Tuning a nanobody against thiamine phosphate synthase

The target was thiamine phosphate synthase from Burkholderiaceae, an enzyme of vitamin B1 biosynthesis. The site consisted mostly of loops rich in lysine, arginine and proline, bordered by helices and strands.

Target sequence: MTHSTKLPPTYLVTPEPPAGEPIADFIAQLERALEAGIRLVQLRAKTLTAPQYVTLAEQALACCRRYDARLLLNAPADVAHALQADGVHLTSTRLMACTNRPLPSKLLVSAACHDARQVLHANRIGADLLTISPVLPTATHTTAEPLGWPRFKELVALTPLPVYALGGMTADTLNEAREAGAYGIAAIRSLWSG

Starting nanobody: QVQLVQSGGGLVQAGGSLRLSCAASVRGFSLKGMGWYRQAPGKQRELVADINNQGYEYYADSGKGRFTISRDNAKNTVYLQMNRLKPEDTAVYYCHATLWGLPGSEAWGQGTQVTVSS

Co-folded model of the target and the binder:
Amino acid sequence: MTHSTKLPPTYLVTPEPPAGEPIADFIAQLERALEAGIRLVQLRAKTLTAPQYVTLAEQALACCRRYDARLLLNAPADVAHALQADGVHLTSTRLMACTNRPLPSKLLVSAACHDARQVLHANRIGADLLTISPVLPTATHTTAEPLGWPRFKELVALTPLPVYALGGMTADTLNEAREAGAYGIAAIRSLWSG
Amino acid sequence: QVQLVQSGGGLVQAGGSLRLSCAASVRGFSLKGMGWYRQAPGKQRELVADINNQGYEYYADSGKGRFTISRDNAKNTVYLQMNRLKPEDTAVYYCHATLWGLPGSEAWGQGTQVTVSS
Repeated sequence: MTHSTKLPPTYLVTPEPPAGEPIADFIAQLERALEAGIRLVQLRAKTLTAPQYVTLAEQALACCRRYDARLLLNAPADVAHALQADGVHLTSTRLMACTNRPLPSKLLVSAACHDARQVLHANRIGADLLTISPVLPTATHTTAEPLGWPRFKELVALTPLPVYALGGMTADTLNEAREAGAYGIAAIRSLWSG
Repeated sequence: QVQLVQSGGGLVQAGGSLRLSCAASVRGFSLKGMGWYRQAPGKQRELVADINNQGYEYYADSGKGRFTISRDNAKNTVYLQMNRLKPEDTAVYYCHATLWGLPGSEAWGQGTQVTVSS
């Protein structure tokens, strides 16, 4: 069995829930992504208050469970553990604040990495998978200079962990990402909207 | 198939030590990690300690500083060393394995009683 049978090749990062829209609309869109085959999801909702995030996470988790999909919370690790999610996604700030693996082996630890220091630290604390970003220009990160594929390759070489390329990714770039050493791709809009 | 066979446990005076063992027999699956949960009468099963296939350890607060988990890769066996035991550590201790596969893929050992007398 290889890494490809353990984790899916696409990693959906959810867009921010629109202000004033019902949670049910967000969950309906998530379900459409799951129907299209998404099986690994990061719930990213930085505009919500903590109680709003928890309410959304509970509903998103129930939805993902109906499709045997994993939901990782972009939140502190103790929140992911308390909600019995499938794991946590560590922002680079939370990654660098960890001195040890923050969750038991049952839960996944995903870590956001942008440079070699962060990749090596994710190895040291025992993350299960990484995102490396931004590979290509995106509207979301207009101030950050993209890595480009050559730098992405260098960073992937520093880790034995499965790496998802993030930033400017679509299904059409999956093969290119894999040629650069990625396990798969992560994306917001291109995986959310289909 | 996954089978987890536990050994160790028993009765010990407060302040004493015990070592639990769990040997895994795994066929057709990849282990993600192994560890121990415990369940006291009338309480829910709770994590005690866990170690993943790469050797990264995780400890619940209840036993942190007193309990040490370790792994013998050659024997596919994990150990829980429990020191300075307290009566509140009295519980049935279950070996647990997490498997790669569908979410929630796991296996449990038969359980072993640990009783700490005051």

Residues are numbered sequentially along each chain, without an antibody numbering scheme. All structures and binding changes here were computed, and none was measured in the lab. Each mutant was made from, and compared with, the best design so far, called the working design. Mutations always refer to the binder, and the residues they contact belong to the target.

The first mutant, T98E+P103Y, altered CDR3, where Thr98 packed on target Lys106 and Pro103 on Asp68 and Arg70. Predicted affinity fell sharply. No reliable complex emerged, so the cause is uncertain, but losing proline's rigidity or crowding a charge into position 98 may have unsettled the loop.

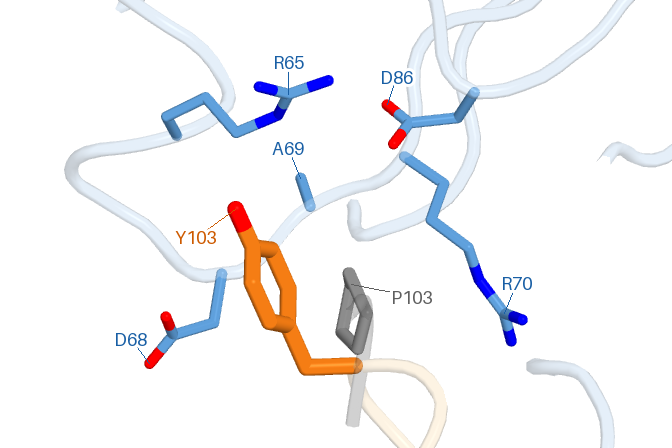
P103Y near target Asp68 and Arg70, with the old side chain gray, the new one orange and target residues blue. Here and below, any dashes link polar atoms that lie close in one sampled model; the text counts only contacts that most of the models share.

K32G+D50G removed two side chains. Lys32 in CDR1 hydrogen-bonded to the backbone of target Ser105 and Lys106, while Asp50 in CDR2 packed on Pro104 and Ser105 and bonded to the serine's backbone and side chain. The pair was predicted to be severely damaging. The model could not place the binder confidently, plausibly because glycine offers nothing to replace those bonds.

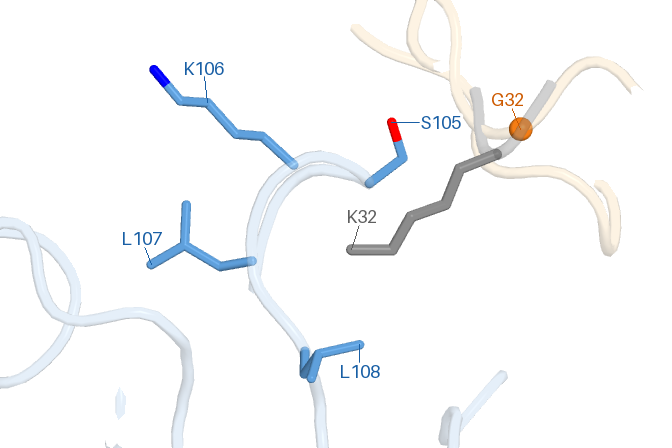
K32G, overlaid on the earlier pose, beside target Ser105 to Leu108.

In S30I+Y56H, CDR1's Ser30 had only grazed target Lys6, whereas CDR2's Tyr56 lay against Arg101, Ile125 and Gly126 and bonded to the Asn123 backbone. Predicted affinity rose, and this became the working design. Ile30 packed on Thr5. His56 kept the tyrosine's packing but bonded to the backbone of Arg124 and Gly126, which the shorter ring may reach more comfortably. The binder's Lys32 traded its bond to Lys106 for a salt bridge with Asp128, though it also neared the positive Arg101.

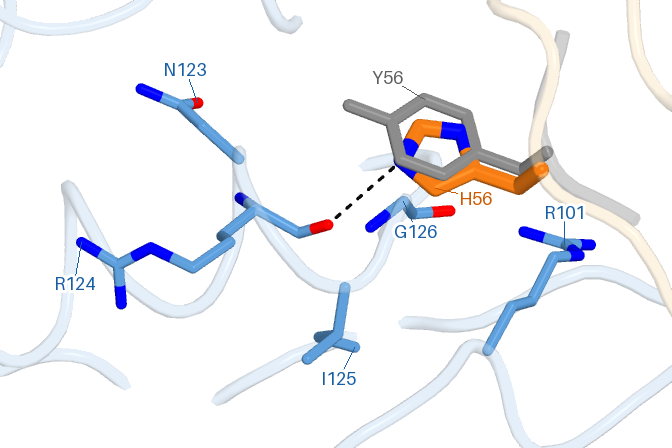
Y56H among target Arg101 and Asn123 to Gly126.

N52T+L102G changed two peripheral residues: Asn52 in CDR2 brushed target Arg101, Ser105 and Gly126, and Leu102 in CDR3 brushed Arg70. The combination was predicted to be advantageous and was carried forward. Thr52 packed on Arg101 and Ser105, and the binder's Thr98 gained a hydrogen bond to Ser105, although Pro103 left Arg70. Threonine's branched side chain may fill this gap better, but the glycine could also have contributed.

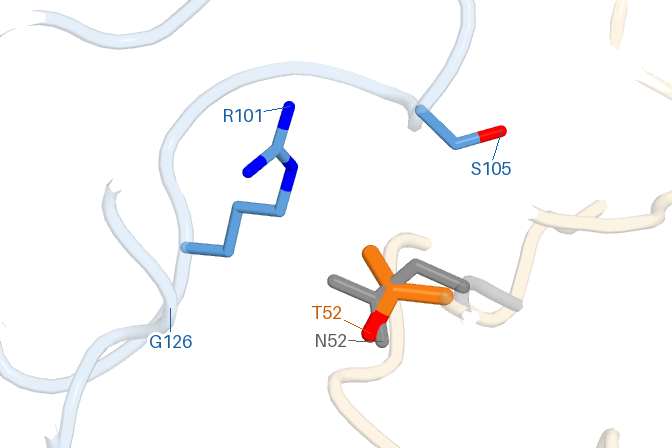
N52T beside target Arg101, Ser105 and Gly126.

H56N+Y58L replaced two CDR2 rings, His56 on the patch around target Gly126 and Tyr58 along Pro102, Leu103 and Pro104. Predicted affinity was lower. Asn56 kept only the Arg124 bond, Leu58 lost Pro102, and the binder's Glu106 lost its salt bridge to target Lys106. Flat rings stack well against proline, so leucine probably covered this stretch less effectively.

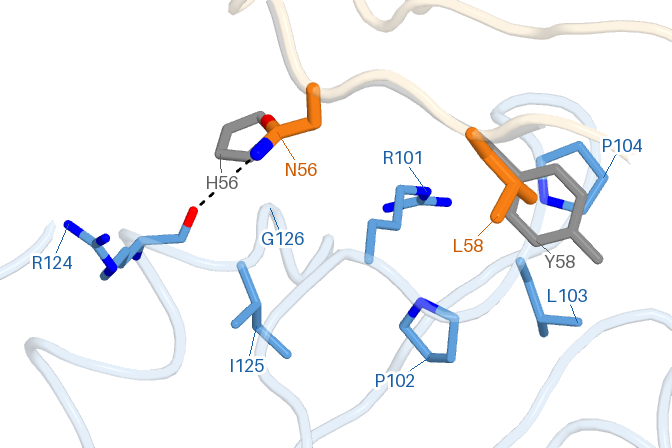
H56N+Y58L with target Arg101 to Pro104 and Arg124 to Gly126.

D50E+Y58F+G101D lengthened the acid holding target Ser105, removed the hydroxyl from the ring on Pro104, and replaced the CDR3 glycine whose backbone bonded to Arg70. This was expected to reduce affinity greatly. With no dependable pose, blame could not be assigned, though even one extra methylene can misplace a hydrogen-bonding carboxylate.

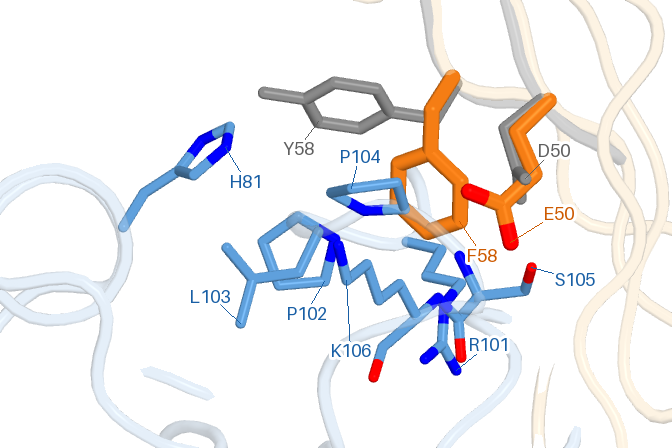
Y58F+D50E, overlaid on the earlier pose, with target His81 and Arg101 to Lys106.

T52S+E106R trimmed the threonine resting on target Arg101 and Ser105 and reversed the charge of the CDR3 glutamate paired with Lys106. Predicted affinity fell steeply. Ser52 scarcely reached Ser105, and Arg106 put a positive charge beside the target lysine. Repulsion and lost packing probably outweighed new contacts between the binder's Tyr37 and that lysine.

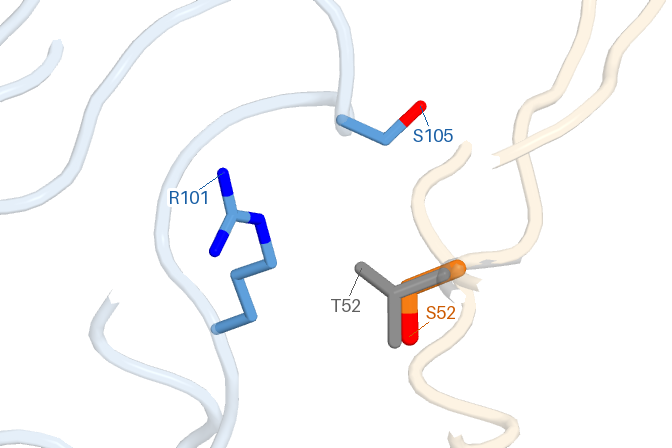
T52S near target Arg101 and Ser105.

In M34L+W100M, CDR1's Met34 had hardly touched target Ser105, while CDR3's Trp100 then packed on Leu108 and Asp128. The mutations were predicted to be damaging. Neither new residue held a steady contact, and the binder's Gly101 switched its backbone bond from Arg70 to Thr5. The broad indole probably filled a space that flexible methionine could not.

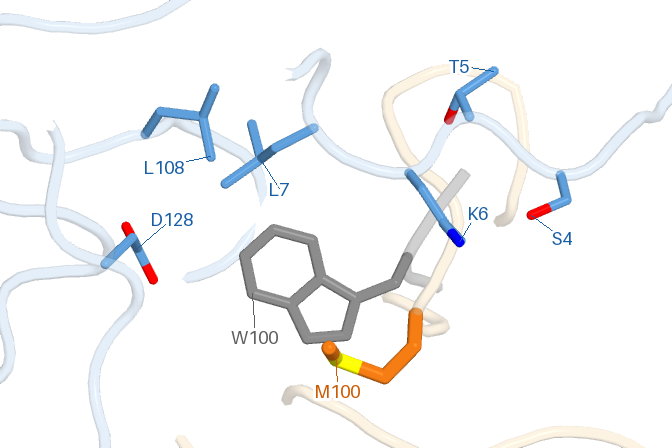
W100M with target Ser4 to Leu7, Leu108 and Asp128.

D50Y+T98S changed two residues that both hydrogen-bonded to target Ser105, with Thr98 also packing on Lys106. Predicted affinity was far lower. The complex could not be modelled with confidence. Serine preserves threonine's hydroxyl, making the bulky tyrosine the likelier culprit, although it was not tested alone.

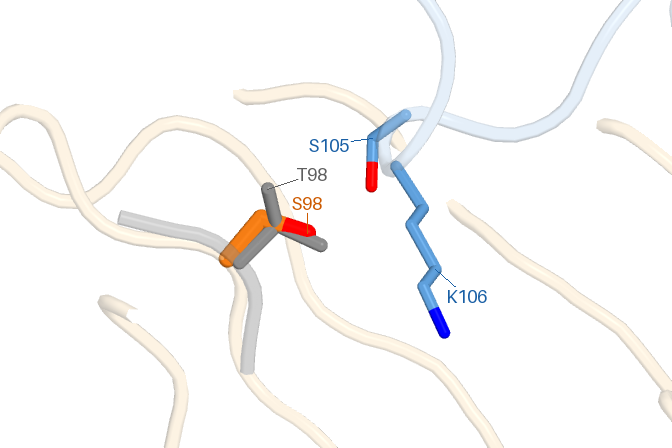
T98S, overlaid on the earlier pose, beside target Ser105 and Lys106.

I30N+H56N replaced Ile30, which by then had no steady contact, and His56, which still bonded to target Arg124 and Gly126. The pair was predicted to be tolerated, with essentially no change, and was not kept. Asn30 skimmed His3 and Ser4, while Asn56 packed on Arg101 and retained the Arg124 bond. Asparagine thus seemed an adequate substitute, suggesting that the leucine caused much of the loss in H56N+Y58L.

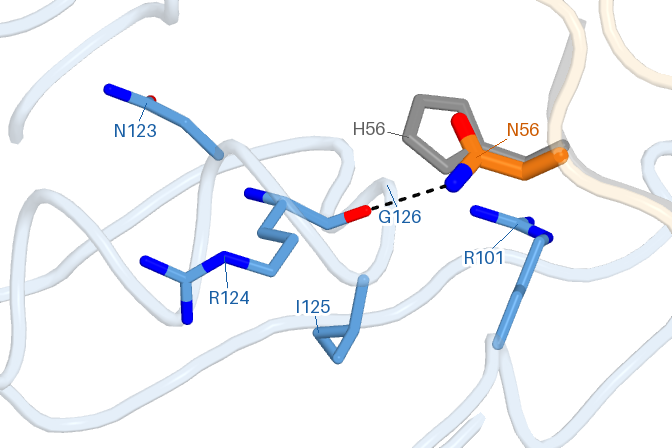
H56N among target Arg101 and Asn123 to Gly126.

I30M+G33L varied CDR1, at the loosely placed Ile30 and at Gly33, which lay just within reach of target Ser105. A large fall in affinity was predicted. No trustworthy pose was found. A leucine replacing glycine so near the serine may have crowded the interface or distorted the binder's loop.

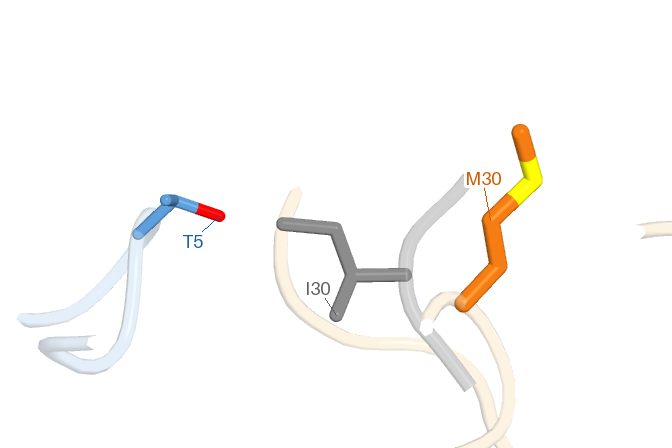
I30M, overlaid on the earlier pose, near target Thr5.

M34Y+Y58P enlarged the methionine that grazed target Ser105 and replaced the ring spanning Pro102 to Pro104. It was expected to reduce affinity substantially. Tyr34 added no real contact, Pro58 reached Arg101 but lost Pro102, and the binder's His56 lost Arg101 and its Gly126 bond. Proline lacks a backbone amide hydrogen and may have disturbed the strand supporting CDR2.

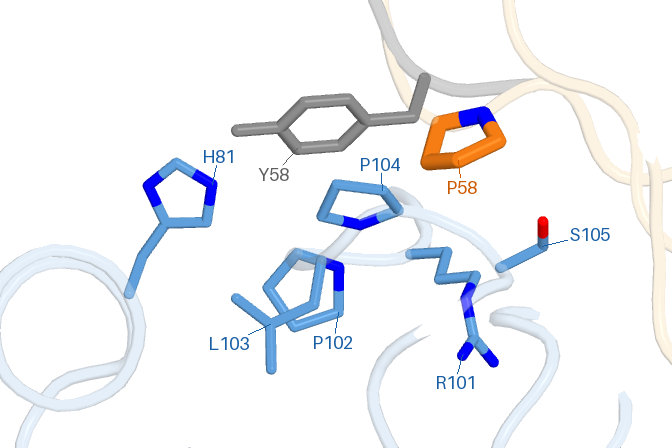
Y58P with target His81 and Arg101 to Ser105.

I30E+T98A+G102E changed the unengaged Ile30, the Thr98 that bonded to target Ser105 and packed on it and Lys106, and the Gly102 at the fringe of Arg70. Predicted affinity was higher, making this the working design. Glu30 formed a salt bridge with Lys6, Ala98 kept the packing without the hydrogen bond, and Glu102 remained marginal. The binder's Trp100 and Pro103 regained Lys6 and Arg70, respectively. Added negative charge probably suited this basic surface, though no single mutation could be credited.

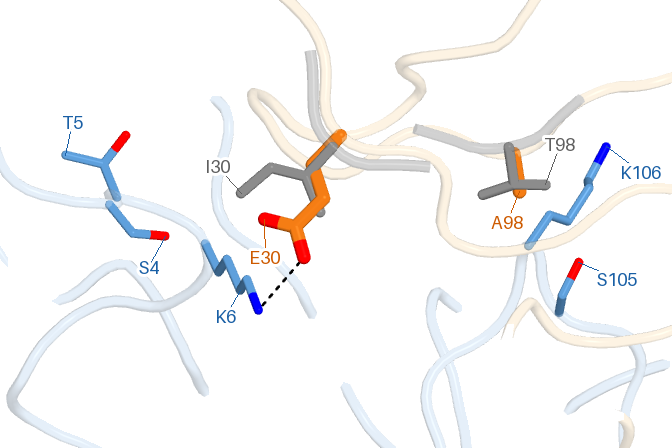
T98A+I30E with target Ser4 to Lys6, Ser105 and Lys106.

D50P+H56D+G101K altered three hydrogen-bonding positions, which held target Ser105, the Arg124 and Gly126 backbone, and Arg70, respectively. Predicted affinity fell dramatically. The binder found no convincing placement. Proline cannot reproduce aspartate's bonds, and a lysine near Arg70 would invite repulsion.

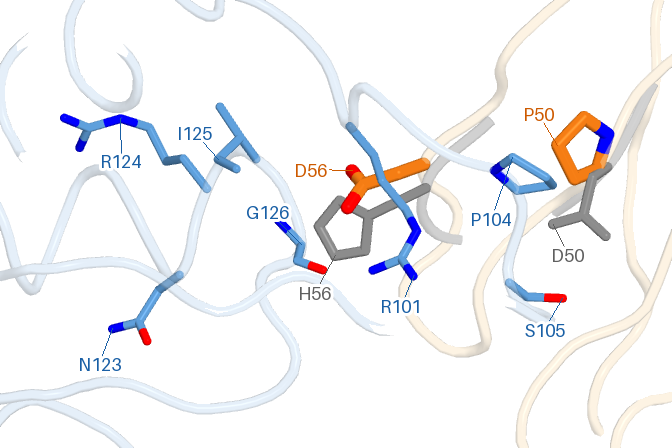
H56D+D50P, overlaid on the earlier pose, with target Arg101, Pro104, Ser105 and Asn123 to Gly126.

In Y58M+E102D+P103N, Tyr58 had covered target His81 as well as Pro102 to Pro104, Glu102 had brushed Arg70, and Pro103 had packed on it. These mutations were predicted to be damaging. Met58 lost His81, Asp102 made no stable contact, and Asn103 merely skimmed Asp68. The salt bridge to target Lys106 also disappeared, so several small losses probably added up.

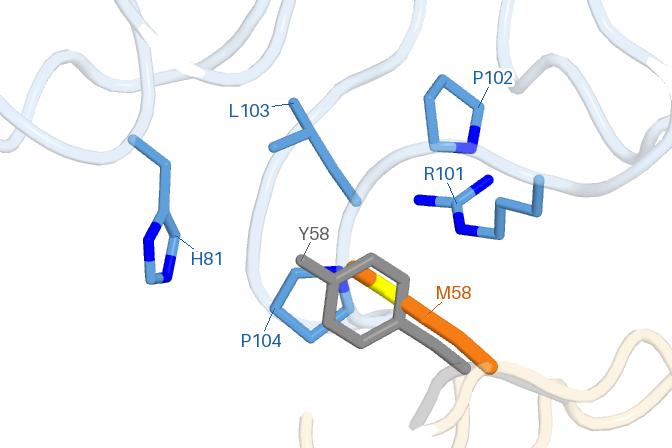
Y58M with target His81 and Arg101 to Pro104.

G33L+G101P+E106K replaced the glycines beside target Ser105 and Arg70 and the glutamate paired with Lys106. Predicted affinity was much lower. No credible complex was obtained. Charge reversal against the lysine, crowding near the serine and a stiffened CDR3 backbone were all plausible causes.

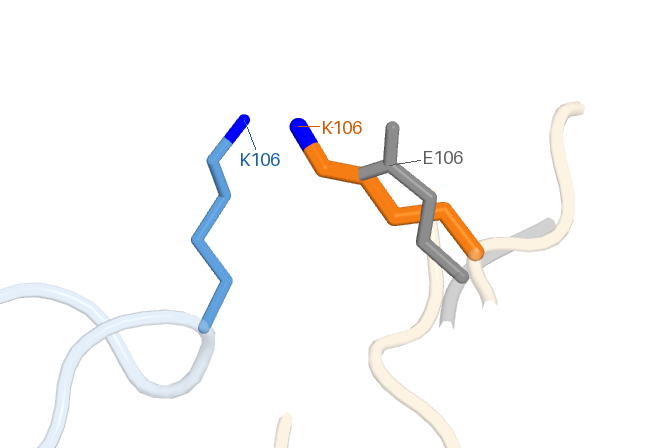
E106K, overlaid on the earlier pose, beside target Lys106.

D50S+Y58F shortened the aspartate holding target Ser105 and removed the hydroxyl from the tyrosine covering His81 and Pro102 to Pro104. The pair was predicted to be highly damaging. The pose was again uncertain. Phenylalanine keeps the ring, so the missing carboxylate was the stronger suspect, although Y58F was never tried with Asp50 intact.

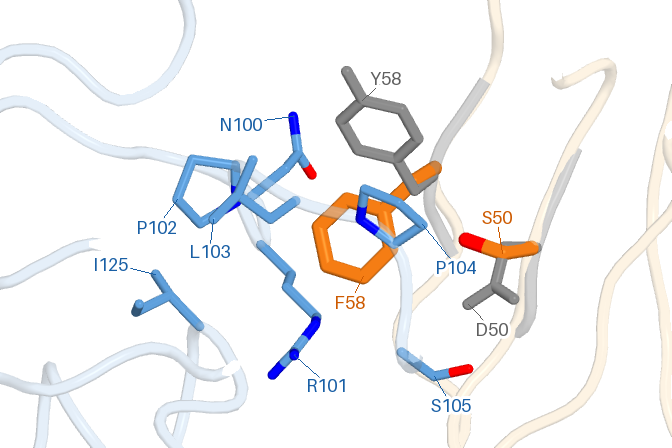
Y58F+D50S, overlaid on the earlier pose, with target Asn100 to Ser105 and Ile125.

K32N+D50P+G101N changed Lys32, which paired with target Asp128 and bonded to the Ser105 and Leu107 backbone, along with Asp50 on Ser105 and Gly101 on Arg70. Predicted affinity fell heavily. The model settled on no reliable arrangement, perhaps because asparagine lacks lysine's reach and charge while proline removed the other grip on the serine.

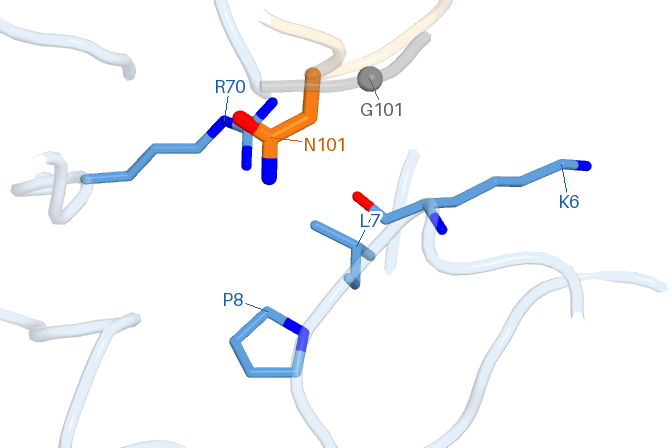
G101N, overlaid on the earlier pose, with target Lys6 to Pro8 and Arg70.

The best design overall was the working design produced by I30E+T98A+G102E. It differed from the start by S30E+N52T+Y56H+T98A+L102E, with much higher predicted affinity and a confidently modelled interface.

Final nanobody: QVQLVQSGGGLVQAGGSLRLSCAASVRGFELKGMGWYRQAPGKQRELVADITNQGHEYYADSGKGRFTISRDNAKNTVYLQMNRLKPEDTAVYYCHAALWGEPGSEAWGQGTQVTVSS

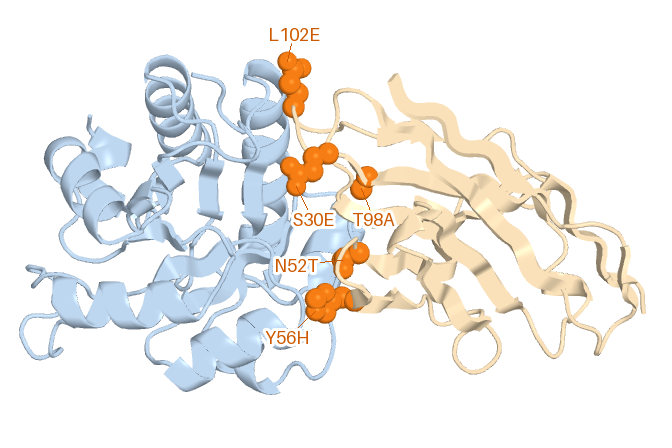
The final complex, with the target pale blue, the binder pale orange and side chains that differ from the start as orange spheres.

The predictions favored a binder built around the target loop from Arg101 to Leu107. On the binder, that meant Asp50 holding Ser105, Lys32 bonding to the loop backbone and Asp128, and Glu106 pairing with target Lys106. Broad rings were preferred at Tyr58, over the target's prolines, and at Trp100, against Lys6, Leu7 and Leu108. Binder position 56 suited histidine or asparagine bonding to the Arg124 backbone, position 52 suited threonine, and position 98 needed no more than alanine. At the rim, Glu30 complemented target Lys6.

The predictions argued against a positive charge at binder position 106, proline at 58, and losing the aromatic rings at 58 and 100. Every mutant that replaced the binder's Lys32, Gly33, Asp50 or Gly101 lacked a confident pose, and those replacing Pro103 also fared worse. Since these mutations always came with others, their individual roles remain inferred, but the models favored leaving them alone.